The site on this bacterial HEPN domain-containing protein poses a mixed chemical problem. Nonpolar patches on its helices lie among charged side chains, next to a loop of isoleucine, proline and glycines. A binder has to cover the greasy surface while compensating any polar group it takes out of water.

Target sequence: MGLLAKEADRWLRQAEYDLRAAEWNQQGGFFAPACFLAQQSAAKSLRSFLFFNGEDARETRSVVELIDRAITYEEEFRSFVGTSTSLDIYYKTSRFPDAIPGGIPADVITEKDSKDAVKQASDIIAVVERKRKGFLPETM

Starting minibinder, 94 residues: SEYKHYKLEDYPEPFKLYLAIYKRGAKVMLKDYPGDEKKVESARKIIKKLDELTPSDKAVRDGVKKLLSMRKEFREFGGTDDDLRREFIAWLAQ

Co-folded model of the target and the binder:
Amino acid sequence: MGLLAKEADRWLRQAEYDLRAAEWNQQGGFFAPACFLAQQSAAKSLRSFLFFNGEDARETRSVVELIDRAITYEEEFRSFVGTSTSLDIYYKTSRFPDAIPGGIPADVITEKDSKDAVKQASDIIAVVERKRKGFLPETM
Amino acid sequence: SEYKHYKLEDYPEPFKLYLAIYKRGAKVMLKDYPGDEKKVESARKIIKKLDELTPSDKAVRDGVKKLLSMRKEFREFGGTDDDLRREFIAWLAQ
């Protein structure tokens, strides 16, 4: 595999780490950080998938854009188009008070939001992991 | 649309999430500044506009079309997502 395949491994490992951090924060009552890390985890796993398919996606932060590109290589990602838009909402609203008219993100991001975000990221990663294994027939 | 595999009907649920988060923030503004008449009026206008946008699929889709139209215009002029968000919020508060 080429240089992009080695980068894909690094991004997937980081996505898996971010997902564990999202789960820990959600269970600990830190719902806004959990939603942010869920968005980051999903974006990094999709970036990994695109790198593995020969596309340089290191500058792309939007899950919406990453899913749109990923569908070209794998139709299964089409089931996430609504999910990807929801995850991108958290990129700003989970971190910055000026993304909302009052309070801080912690006041407005709920436990339900965080459970949904973590599940959405987990489901996206699961597809990336399965399709990565099927794409590497010689190594395992 | 600016994305090959997205359709207008894919946006209403995520758009409702955005509006719900923003509405919760407006309600916090009412709680935190009850004696500030300008902030109270602003928060009530935001809440009222958001309630008008969320009761029906048509209203939500019209809001999505507006946001996407503003996003297209902002990208042509090199605007940021933060500028777009502020402009959309200003439109909501009219």

All structures and binding outcomes here are computed, and none comes from an assay. Each variant is made from the reference, the best design so far, and compared with it. Target residues are labelled as such; all others are the binder's.

## Variant 1: Y3R, Y22N

Y3, in the N-terminal loop, rests on target V64, E65 and D68, while Y22 in helix 1 covers target I100 and P101. This variant's predicted binding is far weaker than that of the reference. No reliable pose emerges. Replacing two rings with polar side chains probably costs packing, though their effects cannot be separated.

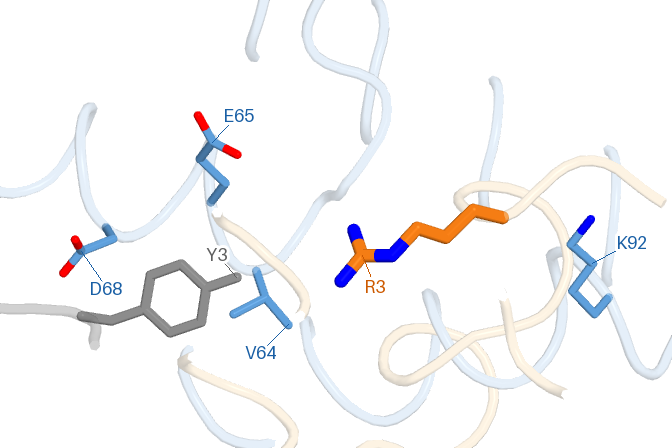
Y3R laid onto the reference pose, with the old side chain gray, the new one orange, and target V64, E65, D68 and K92 blue. Each close-up shows one of several predicted models, with close polar atoms joined by dashes; the text follows the consensus of the predictions, so the two can differ.

## Variant 2: P14V, G25T

In helix 1, P14 touches target G82 and T85, and G25 shares a backbone hydrogen bond with target G102. With both mutations in place, modelled binding is far weaker. The binder cannot be placed with confidence. Branched threonine may crowd the target loop, or losing proline may alter the helix.

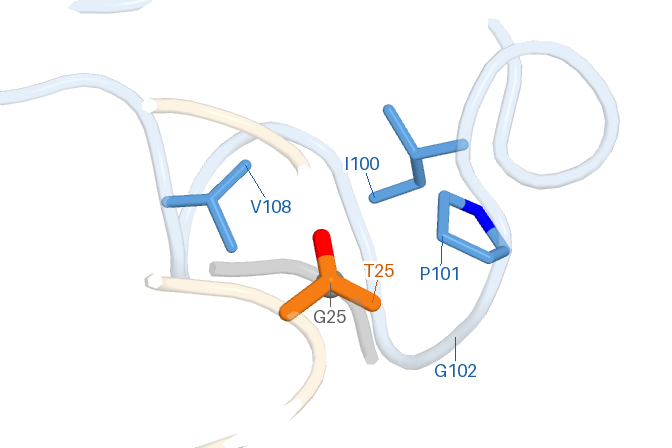
G25T with target I100, P101, G102 and V108.

## Variant 3: Y18F, M29F

Y18 and M29 of helix 1 lie against target I89 and G102, respectively. For this variant, predicted affinity holds steady, and the reference stays. Both phenylalanines keep those partners in a shifted pose, suggesting that the Y18 hydroxyl is dispensable.

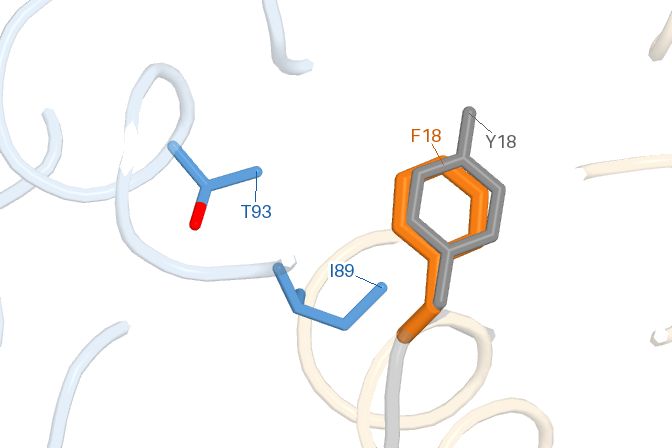
Y18F with target I89 and T93.

## Variant 4: R24V, D82P

R24 in helix 1 forms a salt bridge with target D113, lies against target V108 and hydrogen-bonds to its backbone. D82 in helix 4 pairs with target K92. Computed binding is far weaker than that of the reference, with no dependable pose. Neither replacement can form a salt bridge, and proline may also distort helix 4.

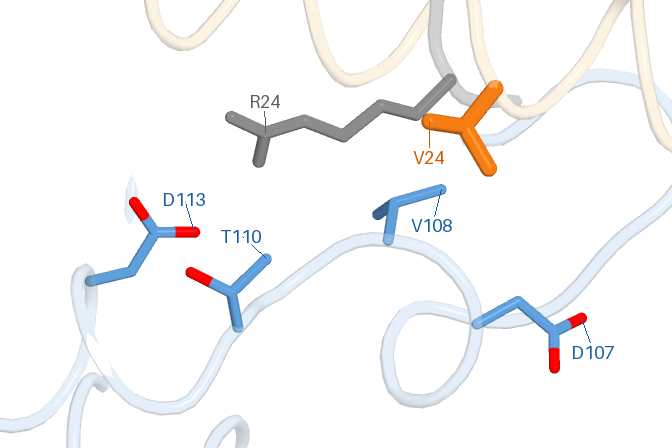
R24V with target D107, V108, T110 and D113.

## Variant 5: Y3H, G25Y

Y3 covers target V64, E65 and D68, and G25 meets the backbone of target G102. With these mutations in place, predicted binding is far weaker. No convincing complex results. Tyrosine plausibly lacks room where the backbones approach so closely, although Y3H may contribute.

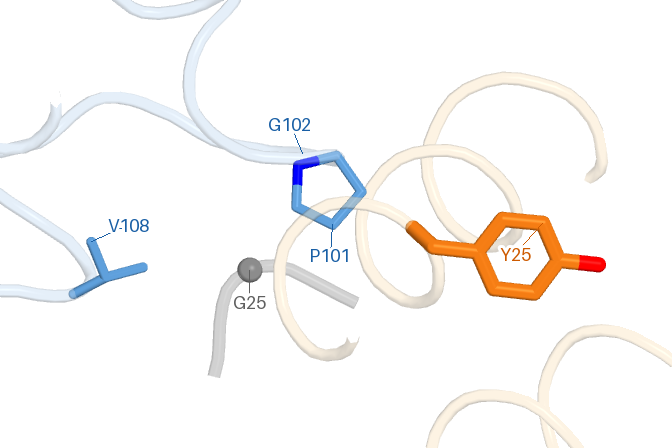
G25Y laid onto the reference pose, with target P101, G102 and V108.

## Variant 6: Y6F, Y18L

Loop residue Y6 sits against target V64, D68 and V81, hydrogen-bonding to target S84 and the V64 backbone. Y18 touches target I89. Predicted affinity improves, and this variant becomes the reference.

In a shifted pose, F6 gives up the hydrogen bonds but adds target I71 to its packing, while L18 keeps target I89. These patches may prefer purely nonpolar partners, since burying a hydroxyl means stripping off its water. Neither mutation can be credited alone.

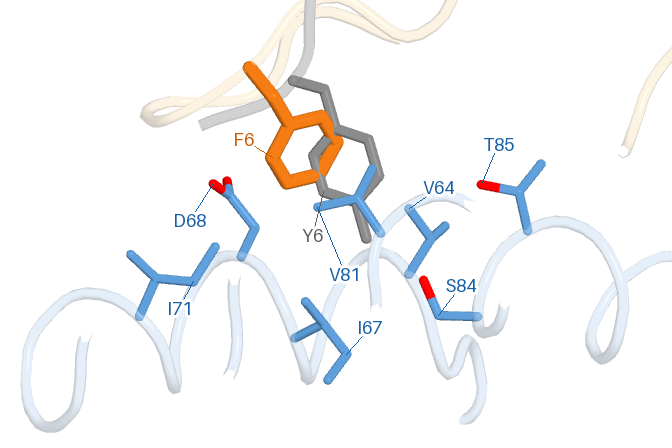
Y6F with target V64, D68, I71, V81 and S84.

## Variant 7: H5F, F6Y

Loop residue H5 hydrogen-bonds with target D68 and R78 and touches target I71. F6 contacts target V64, D68, I71 and V81. This variant's modelled binding is weaker than that of the reference. Neither new ring holds a lasting contact, and Y3 and K4 lose target D68. Tyrosine made contacts at position 6 in the starting design, so losing the polar histidine is the likelier cause.

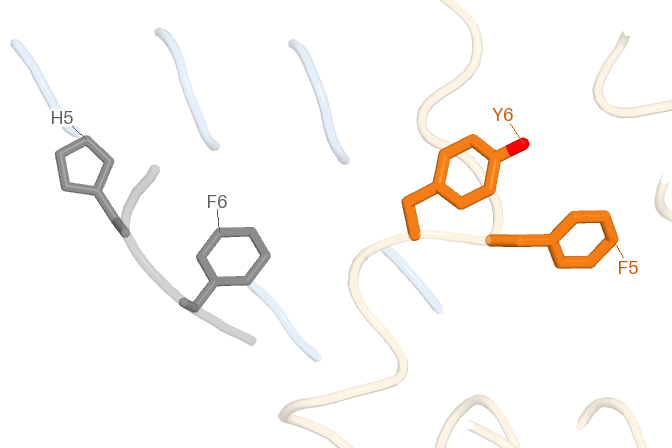
F6Y and H5F, with the old binder laid onto the new pose and no target residue near enough to draw.

## Variant 8: K4H, F77K

The K4 backbone hydrogen-bonds to target D68, whereas F77 in helix 3 has no regular target partner. With both mutations in place, predicted binding is stronger, and both carry forward. Neither new residue engages the target consistently, and the N-terminal loop loses contacts with target D68. The contacts do not explain the gain, although R24 now also touches target T110.

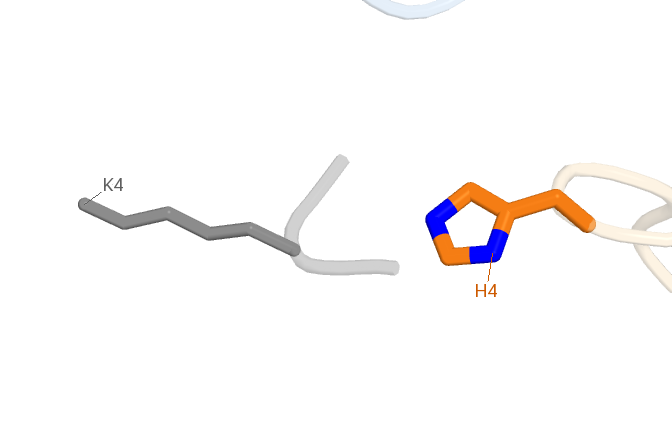
K4H, with the old binder laid onto the new pose and no target residue near enough to draw.

## Variant 9: R24L, G25Y, M29F

R24 engages target V108, T110 and D113, G25 grazes the target loop, and M29 lies on target P101 and G102. Computed affinity declines sharply, leaving no trustworthy pose. A lost salt bridge and crowding at position 25 are both plausible causes.

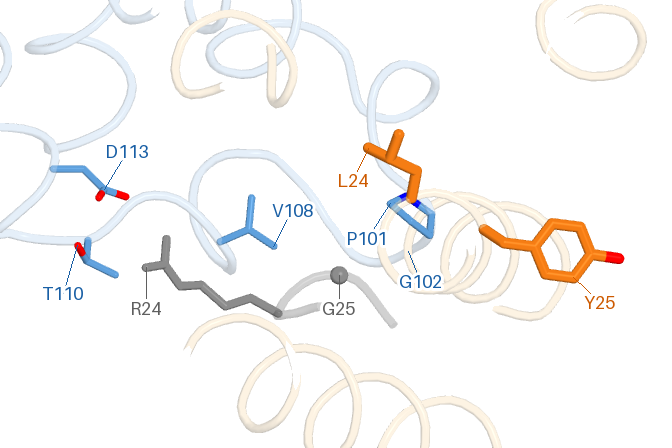
R24L and G25Y laid onto the reference pose, with target P101, G102, V108, T110 and D113.

## Variant 10: R85V, I89F

In helix 4, R85 touches target A99 and hydrogen-bonds to the backbone of target D98, but sits near the like charge of target K92. The binder's I89 contacts target P101. This variant's predicted binding is weaker than that of the reference. The pose shifts, and neither replacement keeps a stable contact. Those losses seem to outweigh any relief of charge repulsion.

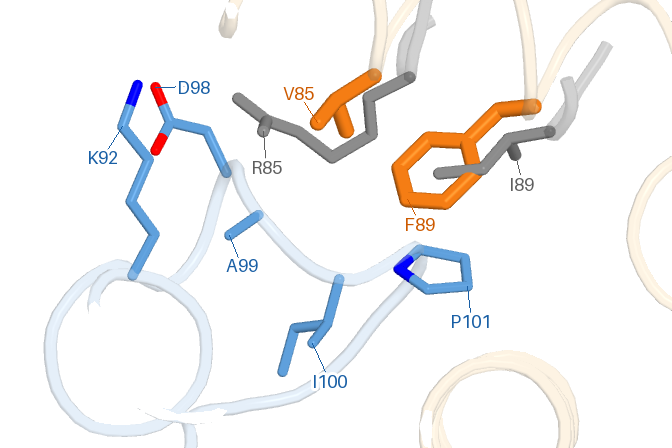
I89F and R85V with target K92, D98, A99, I100 and P101.

## Variant 11: P14T, R24L, R85N

P14 rests on target G82 and T85, R24 pairs with target D113, and R85 reaches target D98 and A99. With these mutations in place, modelled binding is far weaker. The pose is unresolved. Leucine cannot supply the charge or hydrogen bonds of R24, a likely cost among several.

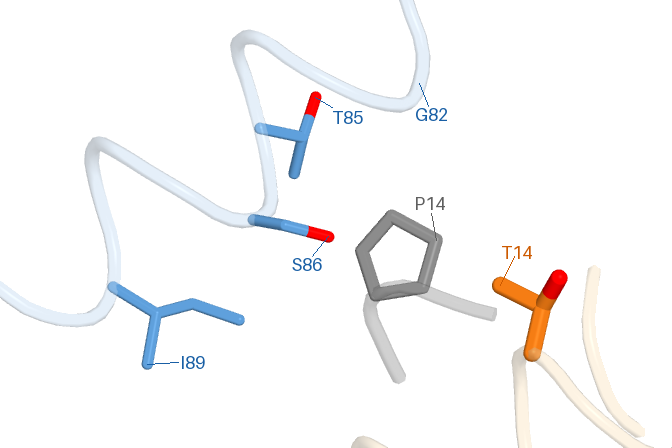
P14T laid onto the reference pose, with target G82, T85, S86 and I89.

## Variant 12: F6I, Y11F, R24M

In this reference, F6 lies on target T85 and I89, Y11 of helix 1 on target V81 and G82, and R24 on target V108 and T110. Predicted affinity declines steeply, and no pose is credible. Methionine is long and flexible like arginine but cannot pair with target D113. Charge may therefore matter, though the other mutations cloud the comparison.

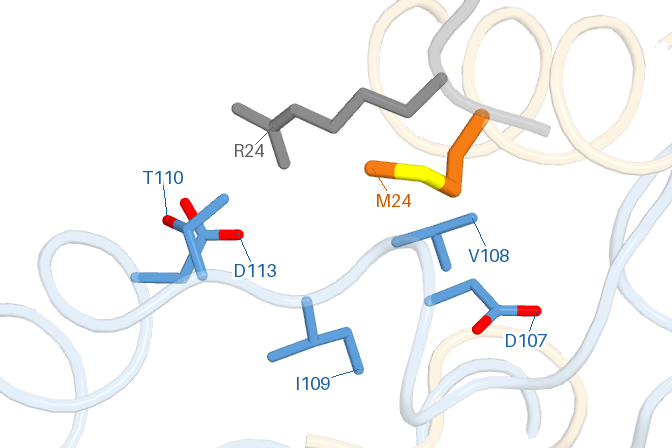
R24M laid onto the reference pose, with target D107, V108, I109, T110 and D113.

## Variant 13: P14H, R24M, R85F

P14 fits against target G82 and T85, R24 bridges to target D113, and R85 meets target D98 and A99. Computed binding is far weaker than that of the reference, again without a reliable pose. Losing R24 is the recurring suspect, but histidine may also be too bulky at position 14.

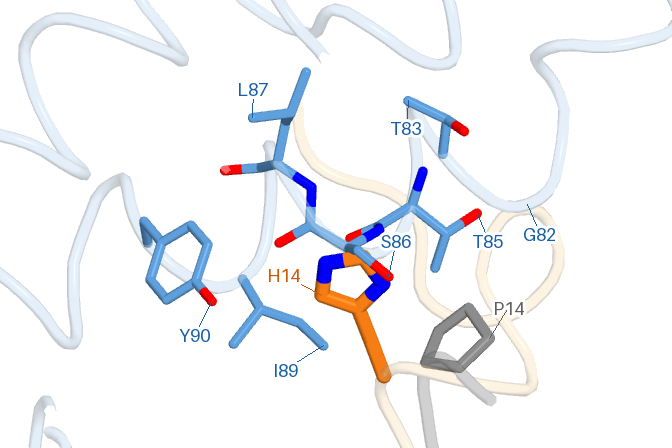
P14H laid onto the reference pose, with target G82, T85, S86 and I89.

## Variant 14: H4K, H5G, L50I

H5 now touches target V64, while H4 and helix 2 residue L50 have no persistent target contact. With these mutations in place, predicted binding is stronger, making this the reference.

K4 touches target S62 and forms a salt bridge with target E65, and the G5 backbone hydrogen-bonds to target T85. I50 stays off the interface. Glycine's flexibility may help the loop bring lysine to the acidic surface.

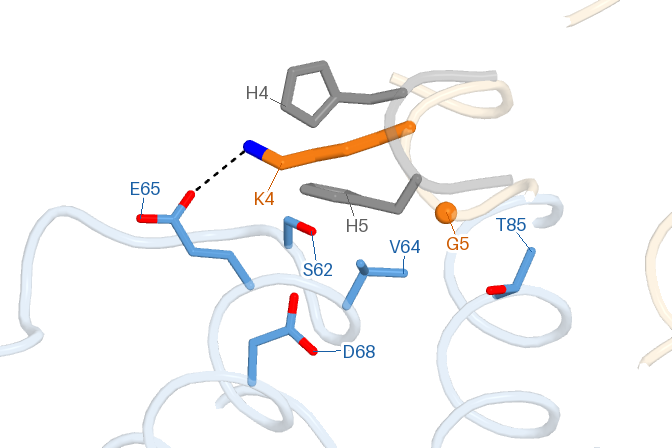
H5G and H4K with target S62, V64, E65, D68 and T85.

## Variant 15: K7R, G25S

Loop residue K7 only brushes target V81, and G25 skims target P101 to G103 and V108. For this variant, modelled affinity declines. R7 settles on target V81, while S25 meets target I100 and P101 and hydrogen-bonds to the backbone of target G102. Losses elsewhere, including I21 against target V108 and V28 against target G102, may offset these additions.

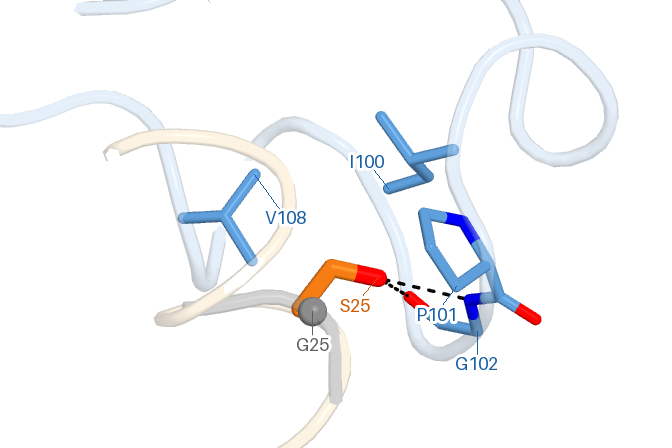
G25S with target I100, P101, G102 and V108.

## Variant 16: G5H, G25S, R85M

G5 hydrogen-bonds to target T85, G25 skims the target loop, and R85 touches target A99 near target K92. This variant's predicted binding is stronger than that of the reference, which it replaces.

The pose shifts. H5 hydrogen-bonds to target D68 and R78 and touches target I71, and Y3 again covers target V64, E65 and D68. S25 bonds to the backbone of target G102, while neutral M85 just grazes target K92, probably easing repulsion. G25S also appears in variant 15, so any benefit from it seems small or dependent on context.

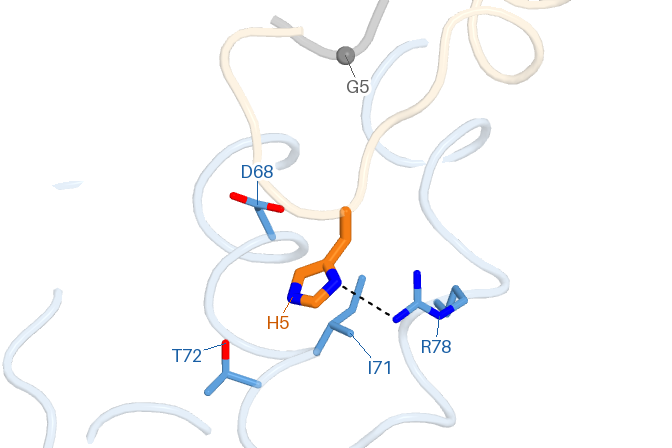
G5H, with the old binder laid onto the new pose, beside target D68, I71, T72 and R78.

## Variant 17: K4N, F6H

The K4 backbone bonds to target D68, and F6 nestles against target V64, D68 and V81. With both mutations in place, computed binding is weaker. N4 hardly reaches target D68, H6 has no lasting partner, and Y3 and H5 lose contacts. Histidine may be too polar for the patch between the target's valines.

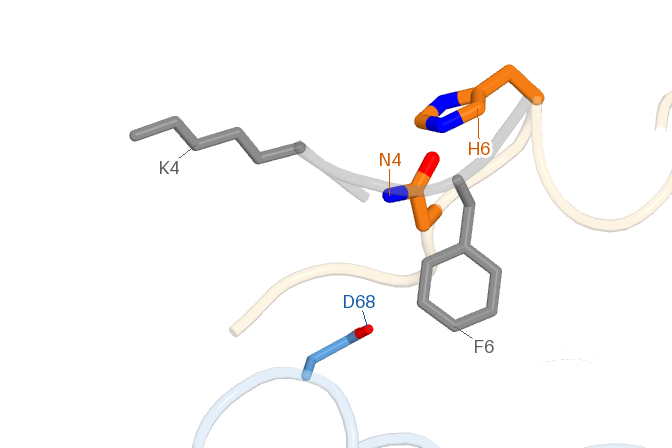
F6H and K4N, with the old binder laid onto the new pose, beside target D68.

## Variant 18: H5F, S25G

H5 engages target D68, I71 and R78, and S25 meets target I100, P101 and G102. For this variant, predicted affinity declines. F5 moves to target T85, Y3 loses its packing, and G25 makes only glancing contact. As in variant 7, phenylalanine may unsettle the loop because its ring cannot replace histidine's hydrogen bonding.

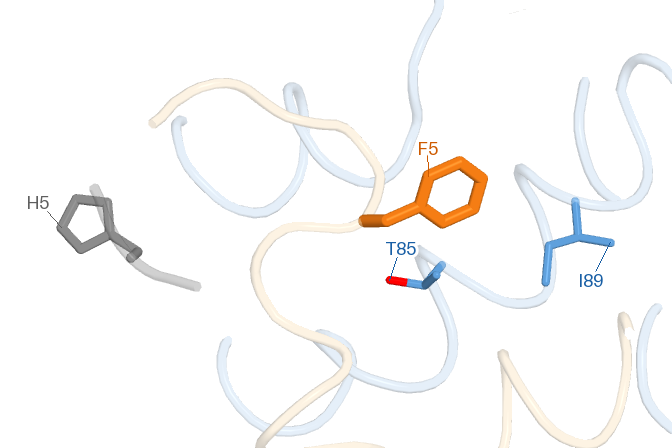
H5F, with the old binder laid onto the new pose, beside target T85 and I89.

## Variant 19: K4P, S25G

K4 hydrogen-bonds through its backbone to target D68, and S25 bonds to target G102. This variant's modelled binding is on par with that of the reference, which is kept. Both bonds disappear, but I21 regains target V108 and V28 regains target G102, perhaps compensating. This points to H5F as the main liability in variant 18, though K4P prevents a clean comparison.

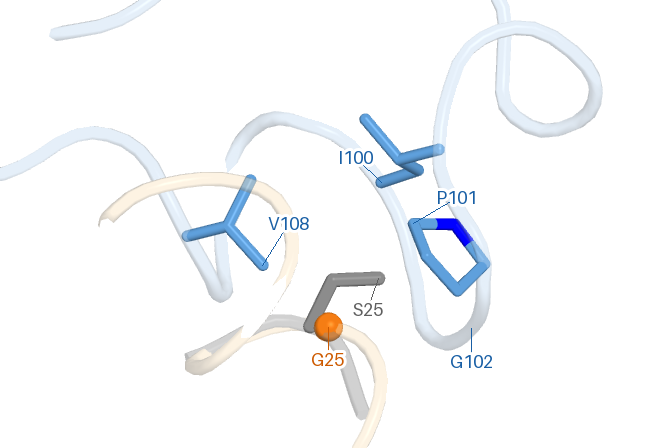
S25G with target I100, P101, G102 and V108.

## The resulting design

Variant 16 is the best overall, with a confidently modelled interface and predicted binding far stronger than the start's. Its net mutations are Y6F, Y18L, G25S, L50I, F77K and R85M.

Final sequence: SEYKHFKLEDYPEPFKLLLAIYKRSAKVMLKDYPGDEKKVESARKIIKKIDELTPSDKAVRDGVKKLLSMRKEFREKGGTDDDLMREFIAWLAQ

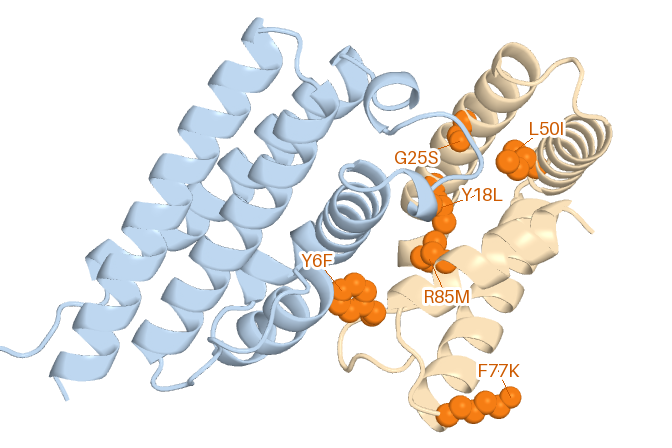
The final complex, with the target pale blue, the binder pale orange and side chains that differ from the start as orange spheres.

The predictions favor a helix that lays nonpolar side chains (L17, L18, I21) over the surface around target I89 and Y90, with compact P14 against target T85. They also favor arginine at position 24, reaching target D113 and the V108 backbone. Every variant lacking R24 or P14 fares far worse, although each carries other mutations too.

Around target I100 and P101, the preferred partners are hydrophobic: the binder's Y22, M29, I46 and I89. Position 25 appears to need a small residue, glycine or serine. Near target K92, the best model places an acidic D81 and a neutral M85.

In the N-terminal loop, the predictions favor Y3 and nonpolar F6 around target V64, with H5 bonding to target D68 and R78, though glycine at position 5 supports another arrangement. They disfavor variants with phenylalanine at 5, histidine at 6, an uncharged residue at 24, or a branched or bulky side chain at 25.